Designing a minibinder against DmpA

A phenylalanine on a helix, close to a loop arginine, marks one end of this site on the bacterial S58 peptidase DmpA. The rest is a largely hydrophobic stretch of strands, loops and helices with scattered charges. All structures and outcomes here are computed, and no affinity has been measured.

The target sequence is MKAWLALLAALALPLSAQNYDPNALFAIKQLKIGQISDHTGLTGVTVLRFDQGATASVDVRGAAPGTRETDLLKPENLVDKVHAIVLSGGSAFGLDAMSGVARQLESEGIGFNTGVARVPIVTGAVLFDLVVGDPKARPDAAMGQAAAKAAKRSGLTEGNVGAGTGASVGKIRGMEHATKSGLGVYSVQLDSGLVVGAVVAVNAWGDVVDRSGQLLAGTRDENGFIPGTALIFQGANEPGFVGKNTTIGAIVTNATLTKAEALKVAQMAHDGYARAIRPVHTMNDGDAIFAAGTGELGPVNINTLGVIAAEVMETAIHRAVQAAESAGGLPAASDVAKMNK

The 94-residue starting binder is SDYAEDLKEIFKKVKKDPFALAAFLYLYIFLIALRWAKFFAFPGDEEDRKAIEKIKEEAREALQKLKEAAKKRGLDDEELQKLLERIQKGIDES

The predicted pose of the binder on its target:
Amino acid sequence: MKAWLALLAALALPLSAQNYDPNALFAIKQLKIGQISDHTGLTGVTVLRFDQGATASVDVRGAAPGTRETDLLKPENLVDKVHAIVLSGGSAFGLDAMSGVARQLESEGIGFNTGVARVPIVTGAVLFDLVVGDPKARPDAAMGQAAAKAAKRSGLTEGNVGAGTGASVGKIRGMEHATKSGLGVYSVQLDSGLVVGAVVAVNAWGDVVDRSGQLLAGTRDENGFIPGTALIFQGANEPGFVGKNTTIGAIVTNATLTKAEALKVAQMAHDGYARAIRPVHTMNDGDAIFAAGTGELGPVNINTLGVIAAEVMETAIHRAVQAAESAGGLPAASDVAKMNK
Amino acid sequence: SDYAEDLKEIFKKVKKDPFALAAFLYLYIFLIALRWAKFFAFPGDEEDRKAIEKIKEEAREALQKLKEAAKKRGLDDEELQKLLERIQKGIDES
């Protein structure tokens, strides 16, 4: 009996999520992450670097116009690999950070080899955080360059950092009833050596729920969190809130992917958004997920990878709101519990 | 717009010349940024319009460098000129 209990305890330790360390994501050897946070202005940048390139795709949900089938990251696109994925605050302004990331990678000799130069391939997405903190505080090329330069395989943190610095959730009653959110990270490693991880900045119009359906963060009243969906069933329609709410994230893996397979993984990872955020993919959201494979491992079963991707994304979203701290006049979830007293 | 098809055809024409290919790939980065800037911009927002104009200026500079590289490298045929003119128009009308 004691030998069986010792064996069960030893097997339980690798399966425990009690003290998940975001640096476990760096079991993907070819991944580096750099973050720059403006804690005064409440905005920032998170850069995922793939110095040897990763095959990537993106799936976009929400109100964004147009067909995404002609996206430059589709299988017939020009180059096989990307060298960075940029997650940024600042709305359209934050895309200037991509120029800075490209400049930094070029200076390091990282990119597609033309024979005379290495040209980095950089993609990214932004979220709208201009209503939190200073609306003139925006990521720019200098911040993107600094985030790319700071990229390493250690010291990854969650909460009010990088792209999550100005993030918030639960805006169905307007910003005064919202809850501070952040950046979340989660990953798993299988016995095969397969690593699947998520990095996500959660800036949703909707609320965040745990797997039992209990509110973790979101729309507030004088008593705490209330389900925004219940308000919608009662006919609530918050007039005049025009902010573009966006959850932006990436699935990263050491598996070999085609671009079509990376797109399927991104599509399945949106099930993680739908499980964790209620409502999600609304007309007020521009939700996006990148999926990237470094190819350190061979091909894998894409259904297995996609199921895992959805699970780790859901957990990363939970961690984002739990790691957040009160800022910009918005309480974090831990402080909402205190306010009820 | 058909940027994806035009970009594929431009790539085919320049891919064997390292200098023209490098100039093309810089244009590609700024076209990606421009696409996402237009996607995330709020209609009628003046600050988002300014952000788009900044990225358009970078794309115009990269396109001009590609035109110059193609001419110097003997790649500047009538079909490439038409493709680059369509890209130019697409940038300007963004």

Each round makes swaps in the parent sequence, the best design so far. Swapped residues always belong to the binder.

Round 1 swaps Lys8 to Ala, Pro18 to Glu and Phe39 to Lys, a large loss for predicted binding. In the parent, Lys8 rests on target Leu78, Pro18 on Gly115 and Val116, and Phe39 on Val60 and Ala64. The variant has no reliable pose. Placing charges against two nonpolar patches is a plausible cause.

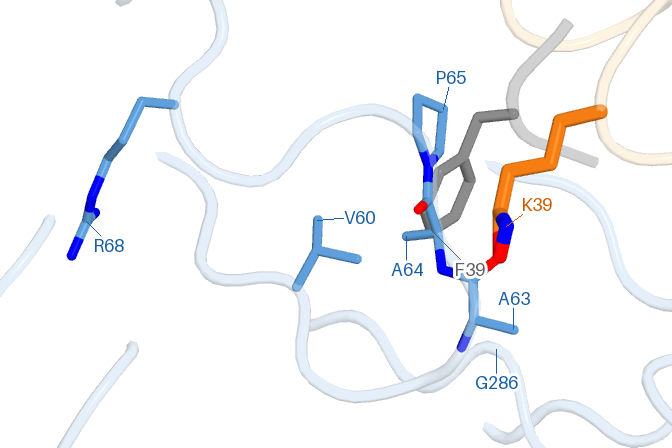
Phe39 to Lys near target Val60, Ala64 and Gly286, with the old side chain gray, the new one orange and the target blue. Here and below, any dashes link polar atoms that lie close in one sampled model; the text goes by what most predictions agree on, which may be fewer bonds.

Round 2, Lys8 to Asn and Tyr28 to Val, is predicted to be far worse than the parent. Both original residues lie against target Leu78, and Tyr28 also hydrogen-bonds to the Leu72 backbone. No dependable pose emerges, perhaps because both replacements are shorter and valine cannot make that bond.

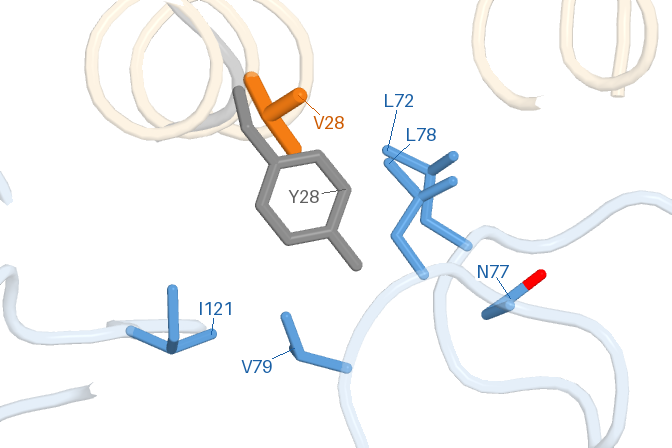
Tyr28 to Val, overlaid on the parent's pose, near target Leu72, Leu78 and Val79.

In round 3, after Phe11 to Tyr, Ile29 to Gln and Arg35 to Asn, predicted binding improves. Ile29 and Arg35, on the binder's second helix, only graze the target. Gln29 now hydrogen-bonds to the backbone of target Val122, while Asn35 bonds to the Glu69 backbone and packs against Leu73. Tyr11 touches Leu78 less than phenylalanine does. The amides finding backbone partners may explain the gain, though no swap is isolated. All three enter the parent sequence.

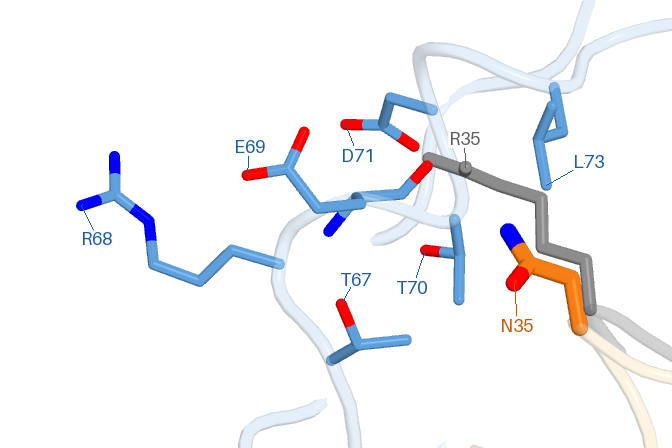
Arg35 to Asn beside target Glu69, Asp71 and Leu73.

With Leu25 to Lys and Gln29 to Leu in round 4, modelled affinity falls sharply. Leu25 normally nestles against target Phe112 and Val119, an unpromising home for a charge, and leucine cannot keep Gln29's bond to Val122. The variant cannot be placed with confidence.

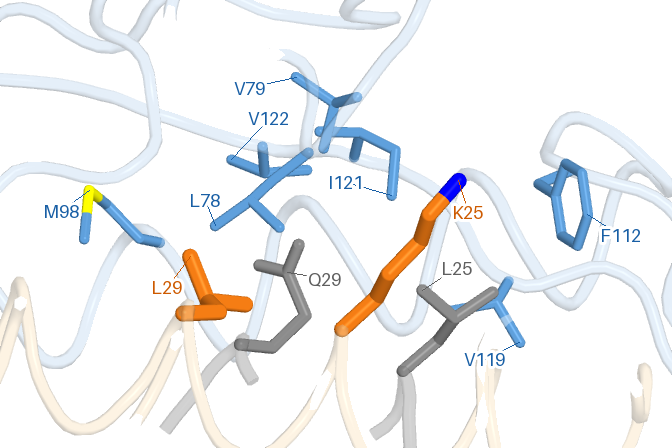
Leu25 to Lys and Gln29 to Leu near target Phe112, Val119 and Val122.

Round 5 makes Phe39 to Ala and Phe40 to Leu, and expected affinity turns out lower. Phe39 covers target Val60, Thr70 and Gly286, whereas alanine just brushes Gly66 and Thr67. Leu40 keeps Val126 but trades Ala125 and Thr246 for Ala92. The binder shifts and loses contacts at Lys8, Asn35 and Trp36, suggesting that the two rings help seat it.

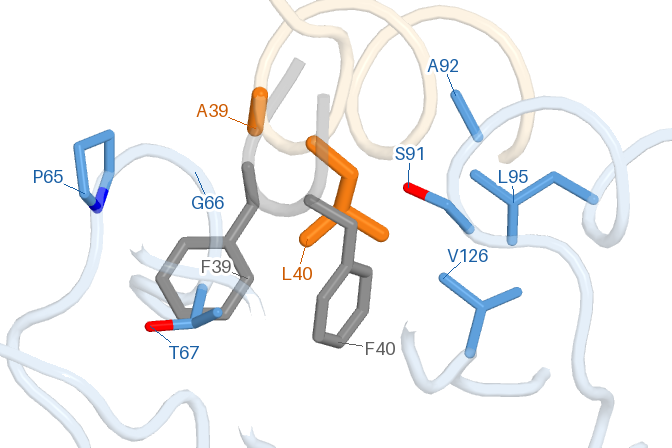
Phe40 to Leu and Phe39 to Ala near target Gly66, Thr67, Ala92 and Val126.

Round 6 combines Leu7 to Ser, Phe19 to Asn and Asn35 to Asp, at a heavy cost to predicted binding. Ser7 gains contact with target Leu78, but Asn19 nearly lets go of Val116. Asp35 loses the bond to the Glu69 backbone, possibly because its charged side chain cannot donate a hydrogen bond. Binder Tyr26 also parts from target Glu106.

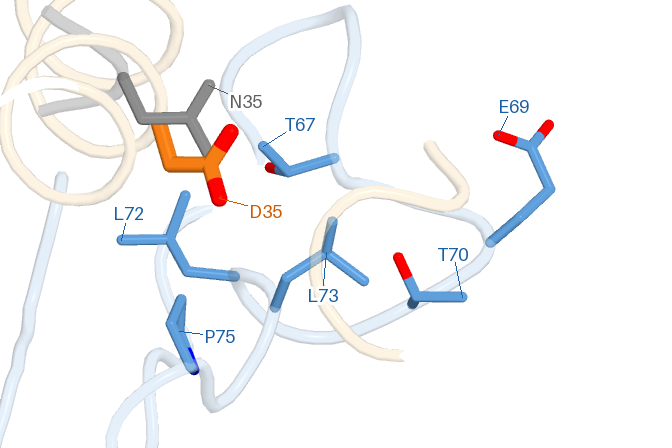
Asn35 to Asp beside target Glu69, Leu72 and Leu73.

Round 7, Leu25 to Arg and Tyr28 to Trp, ranks far below the parent in the predictions, with no trustworthy pose. A charge again replaces the leucine facing target Phe112 and Val119, and a bulkier ring replaces the tyrosine on Leu78. Either could disrupt the fit.

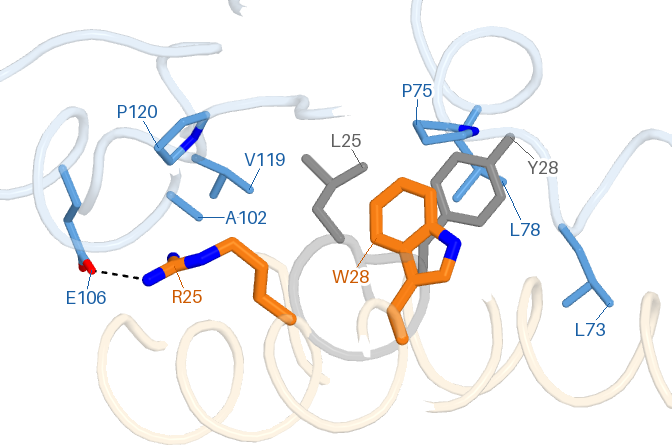
Tyr28 to Trp and Leu25 to Arg near target Leu78, Glu106 and Val119.

After Phe42 to Leu and Glu47 to Asp in round 8, computed binding is greatly reduced. Phe42, in a binder loop, lies on target Phe128, Gly243 and Lys244, and Glu47 forms a salt bridge with Arg138. The swaps look conservative, yet the pose becomes uncertain. Both shorten the side chain, so reach may matter here.

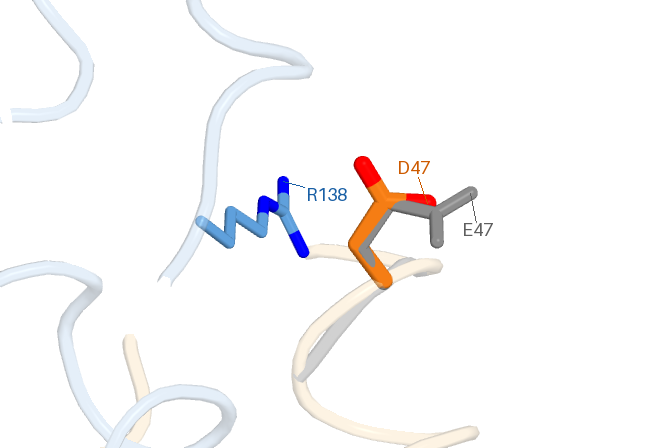
Glu47 to Asp, overlaid on the parent's pose, near target Arg138.

With Tyr28 to Glu, Trp36 to Ser and Glu47 to Phe in round 9, predicted affinity drops steeply. The swaps remove a ring from target Leu78, another from Val58, Val60, Leu95 and Phe290, and the acid paired with Arg138. With no reliable pose, the loss cannot be divided among them.

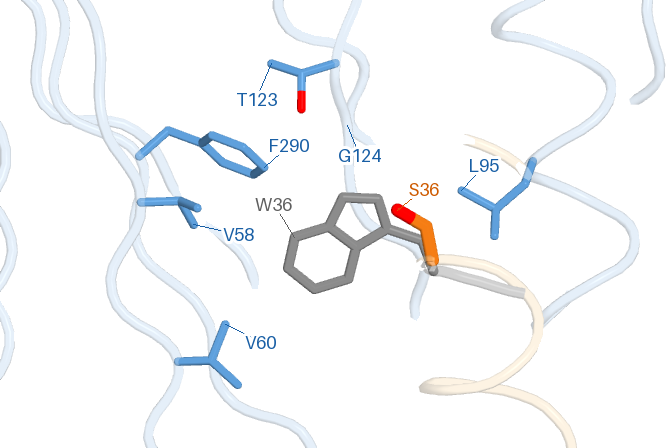
Trp36 to Ser, overlaid on the parent's pose, near target Val58, Val60, Leu95 and Phe290.

In round 10, following Asp48 to Leu and Ala51 to Ser, modelled affinity is lower. On the binder's third helix, Leu48 still meets target Ala92 but lacks aspartate's hydrogen bond to Ser91. Ser51 stays against Phe93, as alanine does. The missing bond may contribute, as may the loss of Glu47's packing on Arg138 and Asn35's bond to Glu69.

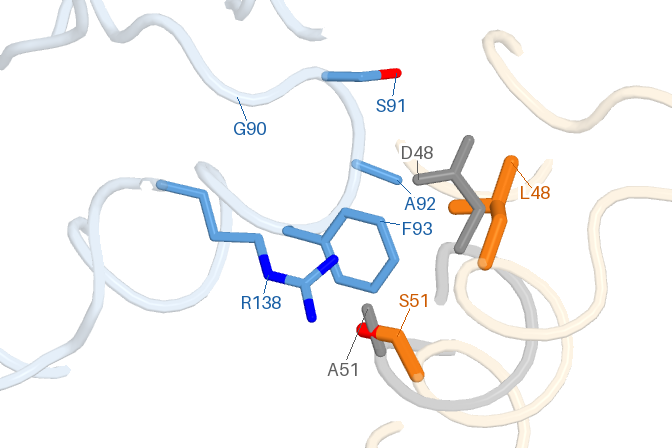
Asp48 to Leu and Ala51 to Ser beside target Ser91, Ala92 and Phe93.

Round 11, Leu25 to Glu and Trp36 to Phe, is a large predicted loss and yields no convincing pose. Phenylalanine offers less surface to the target patch around Val58 and Leu95. Meanwhile, an acid at position 25 accompanies the same result as the two bases, hinting that Phe112 and Val119 disfavor charge of either sign.

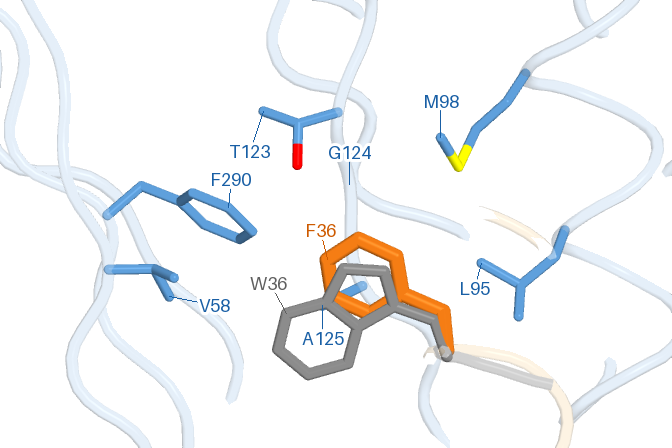
Trp36 to Phe, overlaid on the parent's pose, near target Val58, Leu95 and Phe290.

Round 12, Ala33 to Glu and Arg86 to Glu, is predicted to beat the parent. Ala33 scarcely reaches target Leu95, while Glu33 extends to a hydrogen bond with Ser99, despite the like charge of Asp96 nearby. Binder Glu58 ceases to crowd Asp96, although Asn35 loses its backbone bond. Position 86 makes no lasting target contact either way, so the Ser99 bond is a likely but unproven explanation. Both swaps are kept.

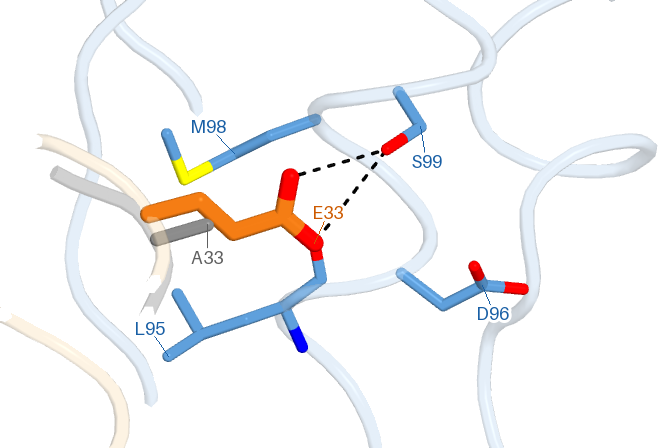
Ala33 to Glu beside target Leu95, Asp96 and Ser99.

After Glu33 to His and Asp48 to Glu in round 13, expected binding is reduced. His33 leans on target Met98, escaping Asp96 but giving up the Ser99 bond. Glu48 retains Ser91 and Ala92 and adds Phe93, while Glu47 loses its packing on Arg138. The result fits the Ser99 bond being useful, though the longer acid at 48 could also be responsible.

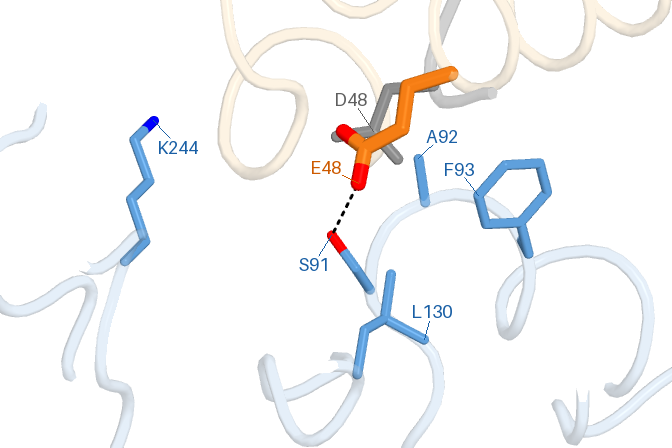
Asp48 to Glu beside target Ser91, Ala92 and Phe93.

With Gln29 to Met and Lys65 to Arg in round 14, predicted affinity rises. Met29 gives up glutamine's backbone bond and packs on target Ile121 as well as Val122, a hydrophobic pair that may suit its flexible side chain. Binder Asn35, Trp36 and Phe39 also gain packing. Position 65 has no persistent target contact, making methionine the likelier contributor. Both swaps join the parent sequence.

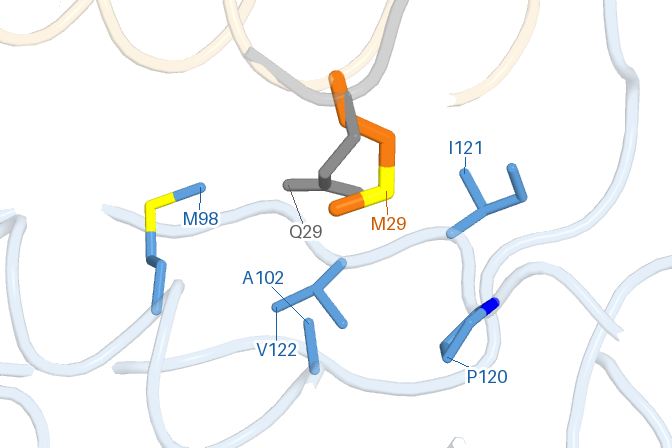
Gln29 to Met beside target Met98, Ile121 and Val122.

Round 15 swaps Trp36 to Thr, Phe39 to Ile and Ala69 to Val, and modelled affinity is about unchanged. Thr36 keeps only target Leu95 from tryptophan's broad footprint. Ile39 retains Val60 and the backbone bond to Lys244, and position 69 stays out of steady contact. New packing by binder Tyr28, Ile32 and Phe40 may compensate. Tryptophan is thus dispensable in this combination, which cautions against blaming rounds 9 and 11 on its removal. The parent stays.

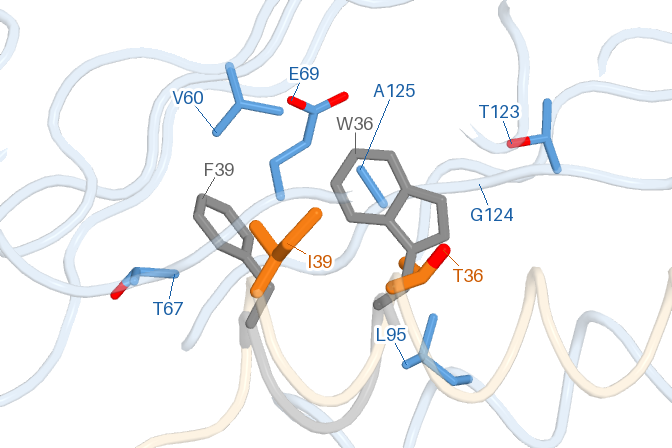
Phe39 to Ile and Trp36 to Thr near target Val60, Glu69 and Leu95.

Round 16 brings Phe19 to Ile, Tyr28 to Glu and Glu33 to Asp, a major setback for predicted binding. Ile19 hardly meets target Val116. Glu28 loses tyrosine's bond to the Leu72 backbone and most of its packing on Leu78 and Val79. Asp33, apparently too short, no longer bonds to Ser99. These losses probably add up.

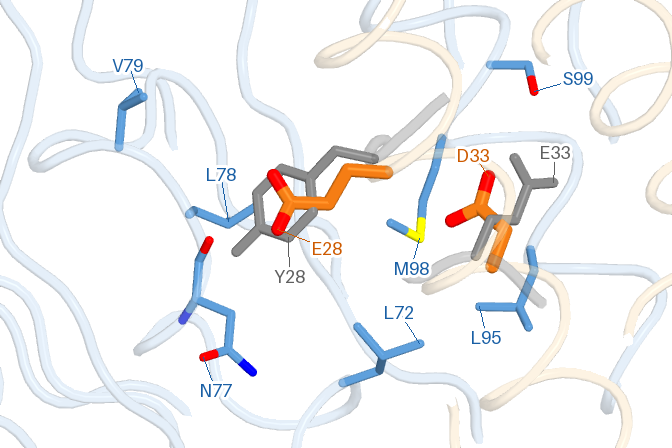
Tyr28 to Glu and Glu33 to Asp, overlooking target Leu72, Leu78, Val79 and Ser99.

The best design is the round 14 sequence, which differs from the start at Tyr11, Met29, Glu33, Asn35, Arg65 and Glu86. It has a confidently modelled interface and is predicted to bind far better than the starting binder.

Its sequence is SDYAEDLKEIYKKVKKDPFALAAFLYLYMFLIELNWAKFFAFPGDEEDRKAIEKIKEEAREALQRLKEAAKKRGLDDEELQKLLEEIQKGIDES

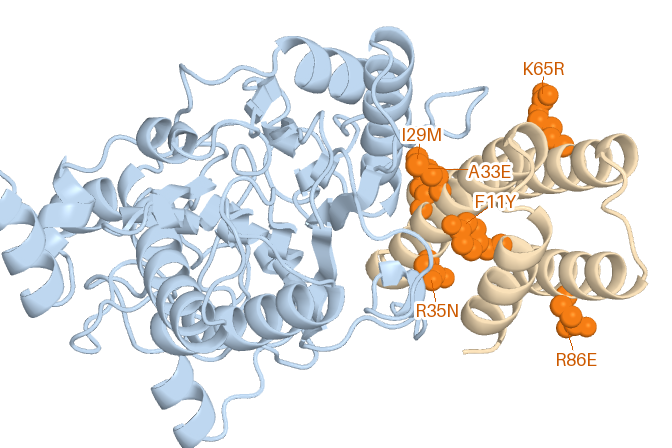
The final complex, with the target pale blue, the binder pale orange and the side chains that differ from the start as orange spheres.

The predictions favor a binder whose second helix lays hydrophobic side chains along the target: Phe19 on Val116, Leu25 on Phe112 and Val119, Tyr28 on Leu78 and Val79, and Met29 on Ile121 and Val122. Trp36, Phe39 and Phe40 cover the strands, though threonine at 36 with isoleucine at 39 is tolerated, and Phe42 meets Phe128. The favored polar contacts pair binder Glu33 with target Ser99, Asn35 with the Glu69 backbone, and Glu47 and Asp48 with the region around Ser91 and Arg138. Since every swap comes with others, these preferences remain inferences. The predictions argue against charge at 25, replacing Tyr28 or Phe19, shrinking 39 and 40 together, and shortening the acids at 33 and 47.